Shaping a minibinder for a PLAT domain-containing protein

The starting design is a 77-residue minibinder, modelled with its second strand running alongside a strand of the target. That target is a PLAT domain-containing protein from an unclassified Bacteroidota, possibly just one domain of it. Every structure and outcome here comes from prediction, and nothing has been measured.

Target sequence: MKCLLSILFLASSICAFAQQQLIEKQIEVGMLVKITSCKKGSKSFTSMDMYRKTRIPEGKITIDTLTGDGVFENFFTPGDFDARRLPCGYANKKYKVAALREFDDEKTKETKRVMILYTKDPYTMIWVEFDKAIELKEIEF

Starting design: MNKFLYSITARDRDGQTYDLDIILAGDAPSAEAAQETALERAFHAVREVLGLDDDDDDEGPGGFEILDVSVELIEAQ

Predicted complex (target, then binder):
Amino acid sequence: MKCLLSILFLASSICAFAQQQLIEKQIEVGMLVKITSCKKGSKSFTSMDMYRKTRIPEGKITIDTLTGDGVFENFFTPGDFDARRLPCGYANKKYKVAALREFDDEKTKETKRVMILYTKDPYTMIWVEFDKAIELKEIEF
Amino acid sequence: MNKFLYSITARDRDGQTYDLDIILAGDAPSAEAAQETALERAFHAVREVLGLDDDDDDEGPGGFEILDVSVELIEAQ
């Protein structure tokens, strides 16, 4: 009787910790994220942009693949990229998370969480407004 | 896992060279051990970071080559 009650209590605690860890486990640099389907009639996604760099960085490229450090510095320099809404051709594929950053939007006074995804083209990365993408179900992980 | 710094020189099919410092995690116990597989690790890391994929051109000389790679341990776990 006492052993059975102790086992039930320990099992309940373990399950609670496992659920808490799953809920707290968030997107990390290096994870794979799936871009879902565009909505019917749309030609592009709403929460994501395609950023195409117009020239290669000069000098040494420094990237920390564990933290994402260097991704913004080597890719997102003012005047060196074109951006547009992410086309639906990127749908139903998985992309590796290159970096995560938070920005305070001066217009709205809210914090935006941004996720950057690698593609197979060094001139192109995907800019994701993370919270919007989750809300609109444009990404999964 | 240990953190390693891979100092890499790569060259694409057009002869353009790239100097890269890429930080990777690995199971190797030391830089000397990591060096034994450094060429393979560097090749995959550069493909990912630069997006140099040979999808339709797999039958050619390849998308790029690693000219030099050295590894150092920057954080032990």
């Amino acid at each position: 009787m006492k052993c059975l009650l102790s086992i039930l209590f320990l099992a309940s605690s373990i399950c609670a910790f496992a659920q808490q860890q799953l809920i707290e486990k968030q997107i990390e640099v290096g994870m794979l994220v799936k871009i879902t389907s565009c909505k019917k009639g749309s030609k592009s996604f709403t929460s994501m942009d395609m950023y195409r760099k117009t020239r290669i960085p000069e000098g040494k490229i420094t990237i920390d693949t564990l933290t994402g450090d260097g991704v913004f510095e080597n890719f997102f320099t003012p005047g060196d990229f074109d951006a547009r809404r992410l086309p639906c051709g990127y749908a139903n594929k998985k992309y590796k998370v290159a970096a995560l950053r938070e920005f305070d939007d001066e217009k709205t006074k809210e914090t935006k969480r941004v996720m950057i995804l690698y593609t197979k083209d060094p001139y192109t990365m995907i800019w994701v407004e993370f919270d919007k993408a989750i809300e609109l179900k444009e990404i999964e992980f | 896992m240990n953190k390693f710094l891979y100092s890499i020189t790569a060259r694409d099919r057009d002869g353009q060279t790239y100097d890269l410092d890429i930080i990777l995690a690995g199971d190797a116990p030391s830089a000397e051990a990591a060096q034994e597989t450094a060429l393979e690790r560097a090749f995959h890391a550069v493909r990912e970071v630069l997006g140099l994929d040979d999808d339709d051109d797999d039958e050619g000389p390849g998308g790029f080559e690693i000219l030099d790679v050295s590894v150092e341990l920057i954080e032990a776990q």

Binder residues D19, D21 and I23 make backbone hydrogen bonds along the target stretch from I61 to T65. Nearby, binder Y18 rests on target I56, and binder K3 and A25 meet target L66. The binder's first helix places V49 against target I63, and the following loop pairs D53 with target K120. Each candidate makes its swaps in the current lead, the best binder design so far.

What does D21E/E48L do to the starting design? D21, on the second strand, forms a salt bridge with target K60, while E48, in the helix, forms one with target K96.

Result: The candidate outperforms the start in silico and becomes the current lead. E21 keeps the aspartate's contacts, L48 settles against target Y118, and binder L50 and L52 now engage target Y123. Leucine plausibly suits the aromatic surface, though neither swap can be credited separately.

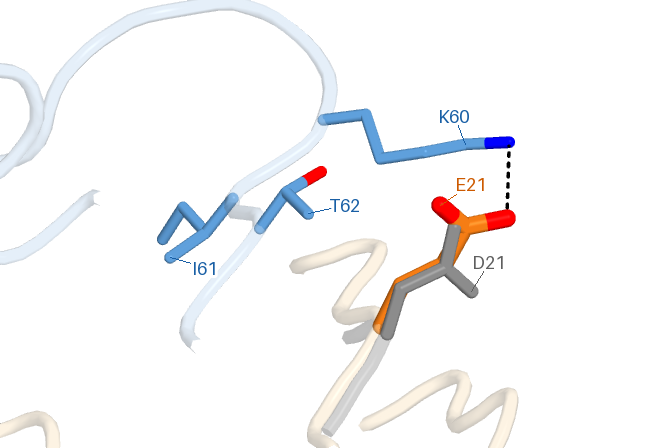
D21E beside target K60, I61 and T62, with the old side chain gray, the new one orange and target residues blue. The close-ups each come from a single predicted structure, whose polar contacts are dashed; the text follows the consensus of the predictions, so the two can differ.

How does E21Y/I23L fare? E21 touches target K60 and T62, while I23 lies against target D64 and hydrogen-bonds through its backbone to target I63 and T65.

Result: This is a far poorer predicted binder, with no reliable placement on the target. Tyrosine gives up the negative charge, and leucine favors strands less than isoleucine does, so either could be responsible.

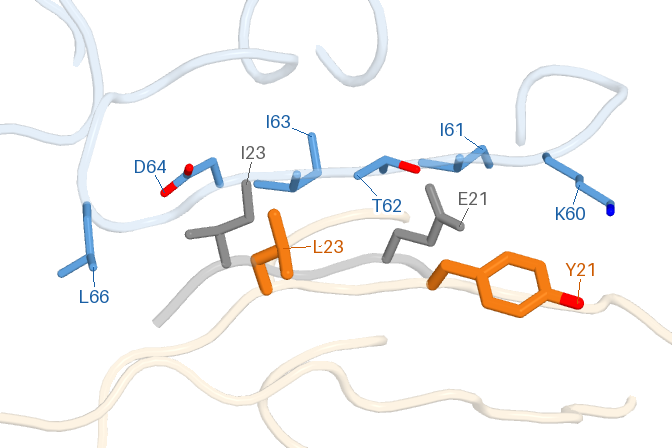
E21Y/I23L with target K60 through D64 and L66.

What about I23M/G51R? I23 belongs to the strand pairing, and G51, just past the helix, only grazes the target loop from T119 to Y123.

Result: It underperforms the current lead in silico by a wide margin. M23 preserves the strand contacts. R51 reaches target Y118, T119, K120 and P122 and hydrogen-bonds to that loop's backbone, but binder L50 and L52 lose their hold on target Y123. A large side chain may disrupt a turn that glycine makes easily.

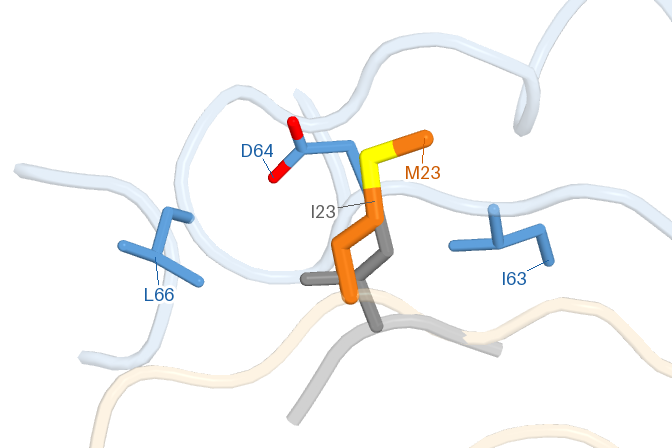
I23M near target I63, D64 and L66.

What happens with L48A/L50Y? Both sit in the helix, where L48 leans on target Y118 and L50 shares a backbone hydrogen bond with target Y123.

Result: The model cannot place this much poorer predicted binder with confidence. Alanine offers less surface for packing and tyrosine needs more room, but their effects cannot be separated.

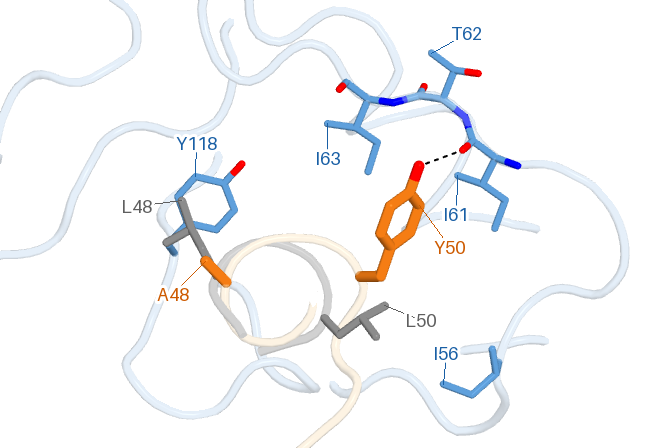
L48A/L50Y with target I56, I61, T62, I63 and Y118.

How does the strand respond to D19L/E21Y? Both original acids lie against target K60 and hydrogen-bond to the backbone of target I61.

Result: The candidate heavily underperforms in silico, and its position is uncertain. Removing both negative charges beside the lysine is a reasonable suspect.

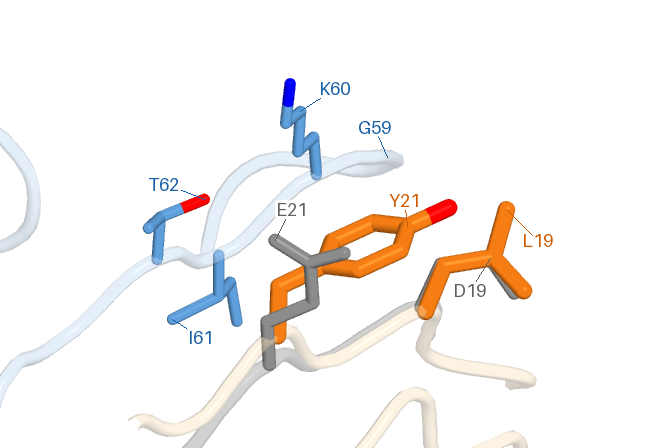
D19L/E21Y alongside target G59 through T62.

What does L52F do alone? L52 sits in the loop after the helix, touching target Y123.

Result: The swap gives a better predicted binder and is carried forward. F52 covers both target P122 and Y123, binder L50 now packs against that tyrosine too, and binder G51 gains a backbone hydrogen bond with target D121. A flat aromatic ring often fits well against proline and tyrosine, and here it may help seat the whole loop.

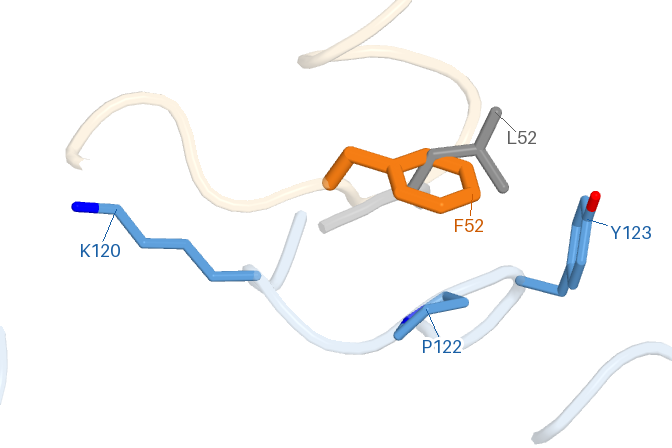
L52F beside target K120, P122 and Y123.

And L48R? In the current lead, L48 touches target K96 and Y118.

Result: Arginine makes for a far poorer predicted binder. It still meets target Y118 and hydrogen-bonds to the backbone of target T119, but the binder shifts. Although new hydrogen bonds form elsewhere, binder Y18, D19 and E21 lose contacts with target Y123, K60 and T62, respectively. A long, positive side chain may be hard to accommodate near target K96.

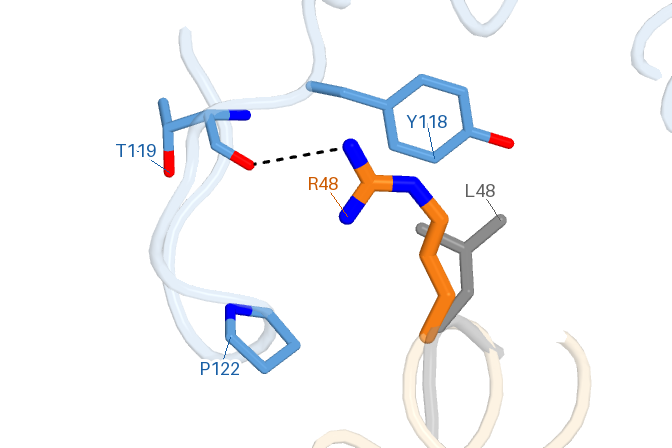
L48R with target Y118, T119 and P122, the old binder overlaid on the new pose.

What comes of L20I? L20, in the pairing strand, rests on target I61.

Result: Despite the similar chemistry, it underperforms sharply in silico. I20 hardly reaches target I61, binder V49 leaves target F75, and binder Y18 and L50 lose hydrogen bonds with target Y123. Branching closer to the backbone may disturb the surrounding packing.

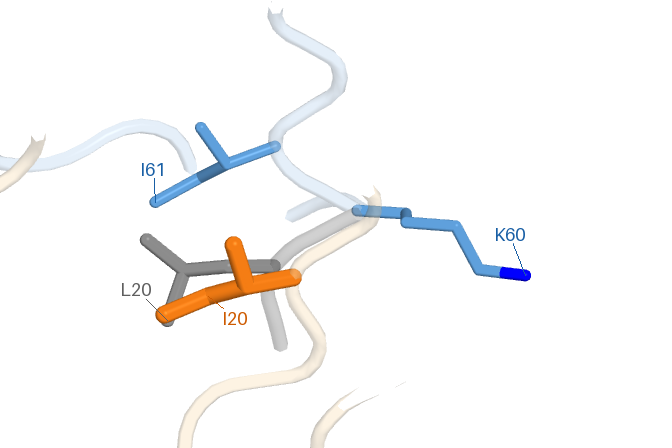
L20I next to target K60 and I61.

How about Q16R/L48A? Q16, on the second strand, has no consistent contact with the target, whereas L48 meets target K96 and Y118.

Result: A much poorer predicted binder emerges, without a dependable pose. Both candidates carrying L48A have now behaved this way, suggesting that alanine is too small here, though it has not been tested alone.

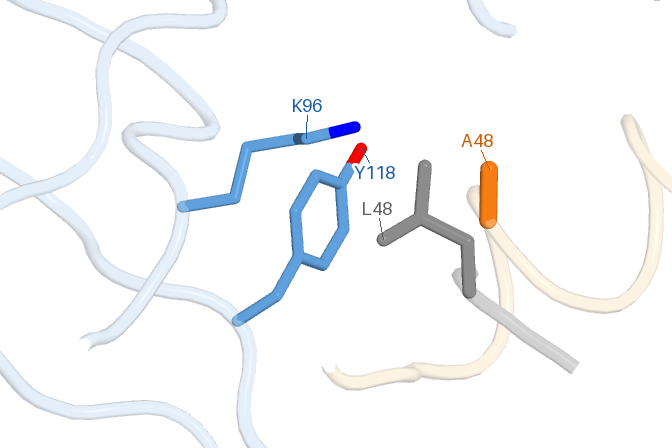
L48A near target K96 and Y118.

What does Q16R/Y18W bring? Q16 makes no lasting contact, while Y18 lies on target I56 and hydrogen-bonds to target Y123.

Result: This pair outperforms the current lead in silico and replaces it. R16 touches target I56, and W18 spans target I56, I61 and Y123. Binder D53 regains its salt bridge with target K120, while binder L20 loses contact with target I61. Tryptophan's broad ring plausibly fills this hydrophobic patch better, although the swaps arrive together.

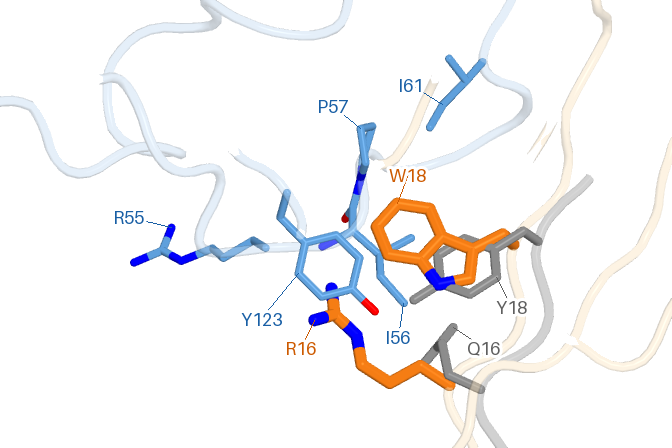
Q16R/Y18W among target R55, I56, P57, I61 and Y123.

What is the effect of W18Y/G51E? W18 covers target I56, I61 and Y123, and G51 shares a backbone hydrogen bond with target D121.

Result: It is a far poorer predicted binder, with no trustworthy placement. Earlier leads accommodated Y18, so suspicion falls mainly on G51E, which removes glycine's flexibility and puts an acid near target D121.

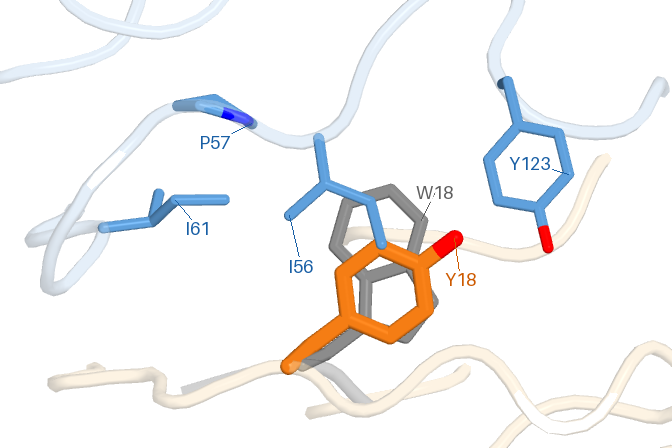
W18Y with target I56, P57, I61 and Y123, the variant overlaid on the earlier design's pose.

Where does K3P/E21Y land? K3, on the first strand, forms a salt bridge with target D64 and touches target L66. E21 pairs with target K60 and now also hydrogen-bonds to target T62.

Result: The candidate greatly underperforms in silico, and no convincing pose appears. Proline removes a charge and tends to disrupt strands. Every candidate with E21Y has also lacked a reliable pose, though always alongside another swap.

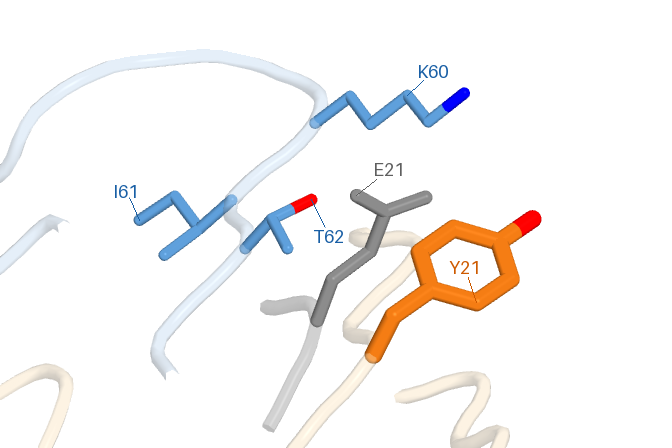
E21Y beside target K60, I61 and T62.

What follows from E21S/I23M? These strand residues contact target K60 and T62, and target D64, respectively.

Result: This one is a poorer predicted binder. The backbone pairing survives, M23 keeps the isoleucine's contacts, and binder L20 returns to target I61. S21 hydrogen-bonds to target K60 in place of the salt bridge, probably a weaker substitute, although methionine may share the blame.

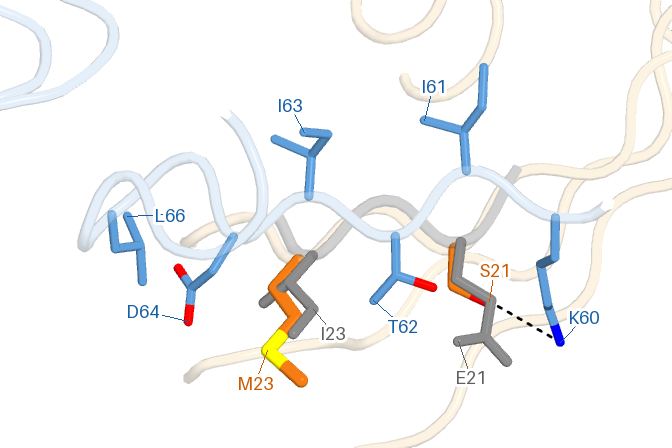
E21S/I23M with target K60 through D64 and L66.

How does E21K/F52Y compare? E21 supplies the charge opposite target K60, and F52 rests on target P122 and Y123.

Result: It underperforms the current lead by a long way in silico. The strand stays paired and even gains contacts with target G59, but neither K21 nor binder D19 touches target K60. Y52 keeps only target P122. Charge repulsion and a poorly accommodated hydroxyl are both possible causes.

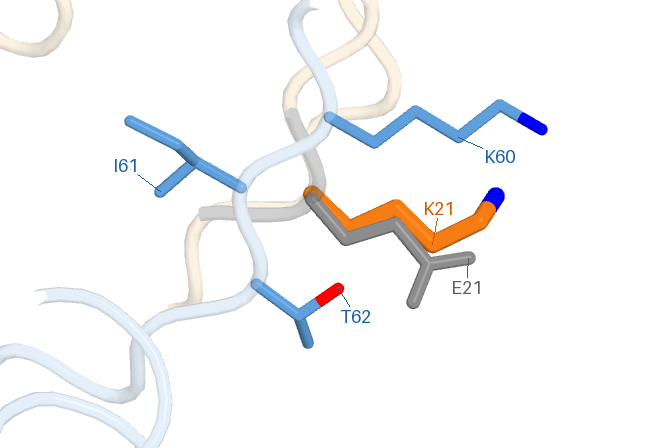
E21K near target K60, I61 and T62.

What about L50K/D53T? L50 packs against and hydrogen-bonds with target Y123, while D53 forms the salt bridge to target K120.

Result: The outcome is a much poorer predicted binder whose pose is unresolved. Adding a charge at a hydrophobic contact and removing a charge pair could each be costly.

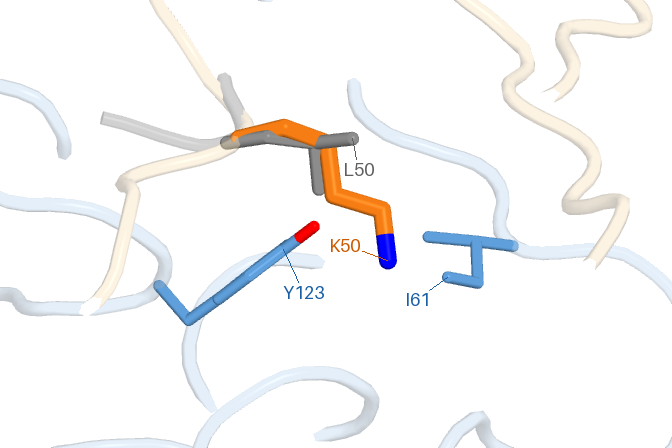
L50K with target I61 and Y123, the variant overlaid on the earlier design's pose.

What does reversing a charge with R16D do? R16 lies against target I56.

Result: The candidate is about level in silico, and the current lead stays. D16 still touches target I56. Charge seems to matter little here, which suggests that W18 supplied most of the earlier gain from Q16R/Y18W.

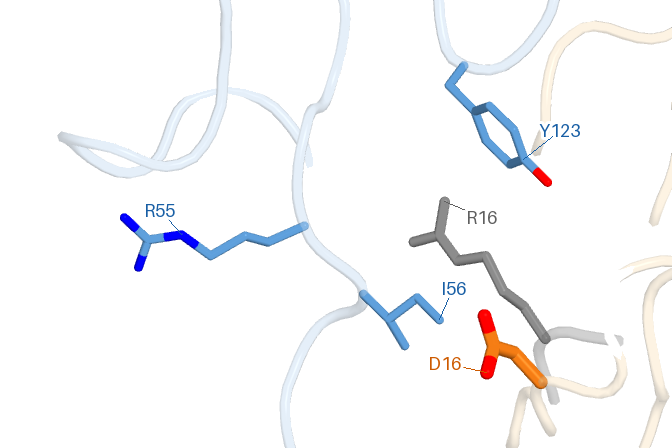
R16D near target R55, I56 and Y123.

The best design overall carries Q16R/Y18W/D21E/E48L/L52F. It is a far better predicted binder than the start, with a confidently modelled interface.

Final design: MNKFLYSITARDRDGRTWDLEIILAGDAPSAEAAQETALERAFHAVRLVLGFDDDDDDEGPGGFEILDVSVELIEAQ

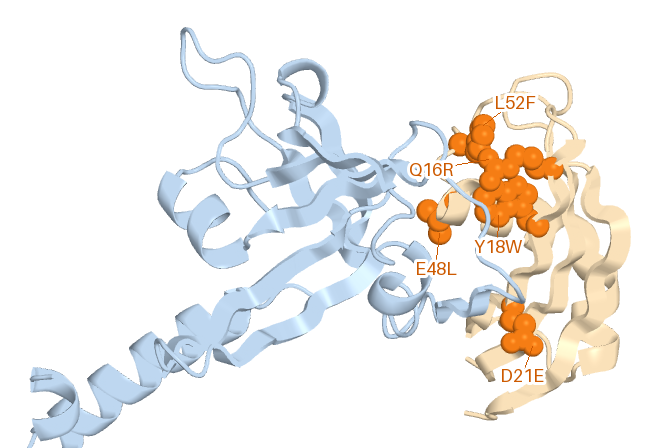
The whole final complex, with the target pale blue, the binder pale orange and side chains that differ from the start as orange spheres.

For this target, the predictions favor a binder strand paired through positions 19, 21 and 23 with target I61 through T65, presenting acids to target K60. Beside it they favor hydrophobic packing: tryptophan at binder position 18 across target I56, I61 and Y123, leucine at 48 on target Y118, leucine at 50 on target Y123, and phenylalanine at 52 over target P122 and Y123. The favored design also keeps L20, I23 and the flexible G51, with K3 and D53 opposite target D64 and K120. Binder position 16 accepts either charge.

The clearest swaps to avoid are L20I and L48R, each much poorer in silico by itself. Evidence from paired swaps also argues against losing the acid at binder position 21, shrinking L48, or replacing L50 or G51 with something bulky or charged.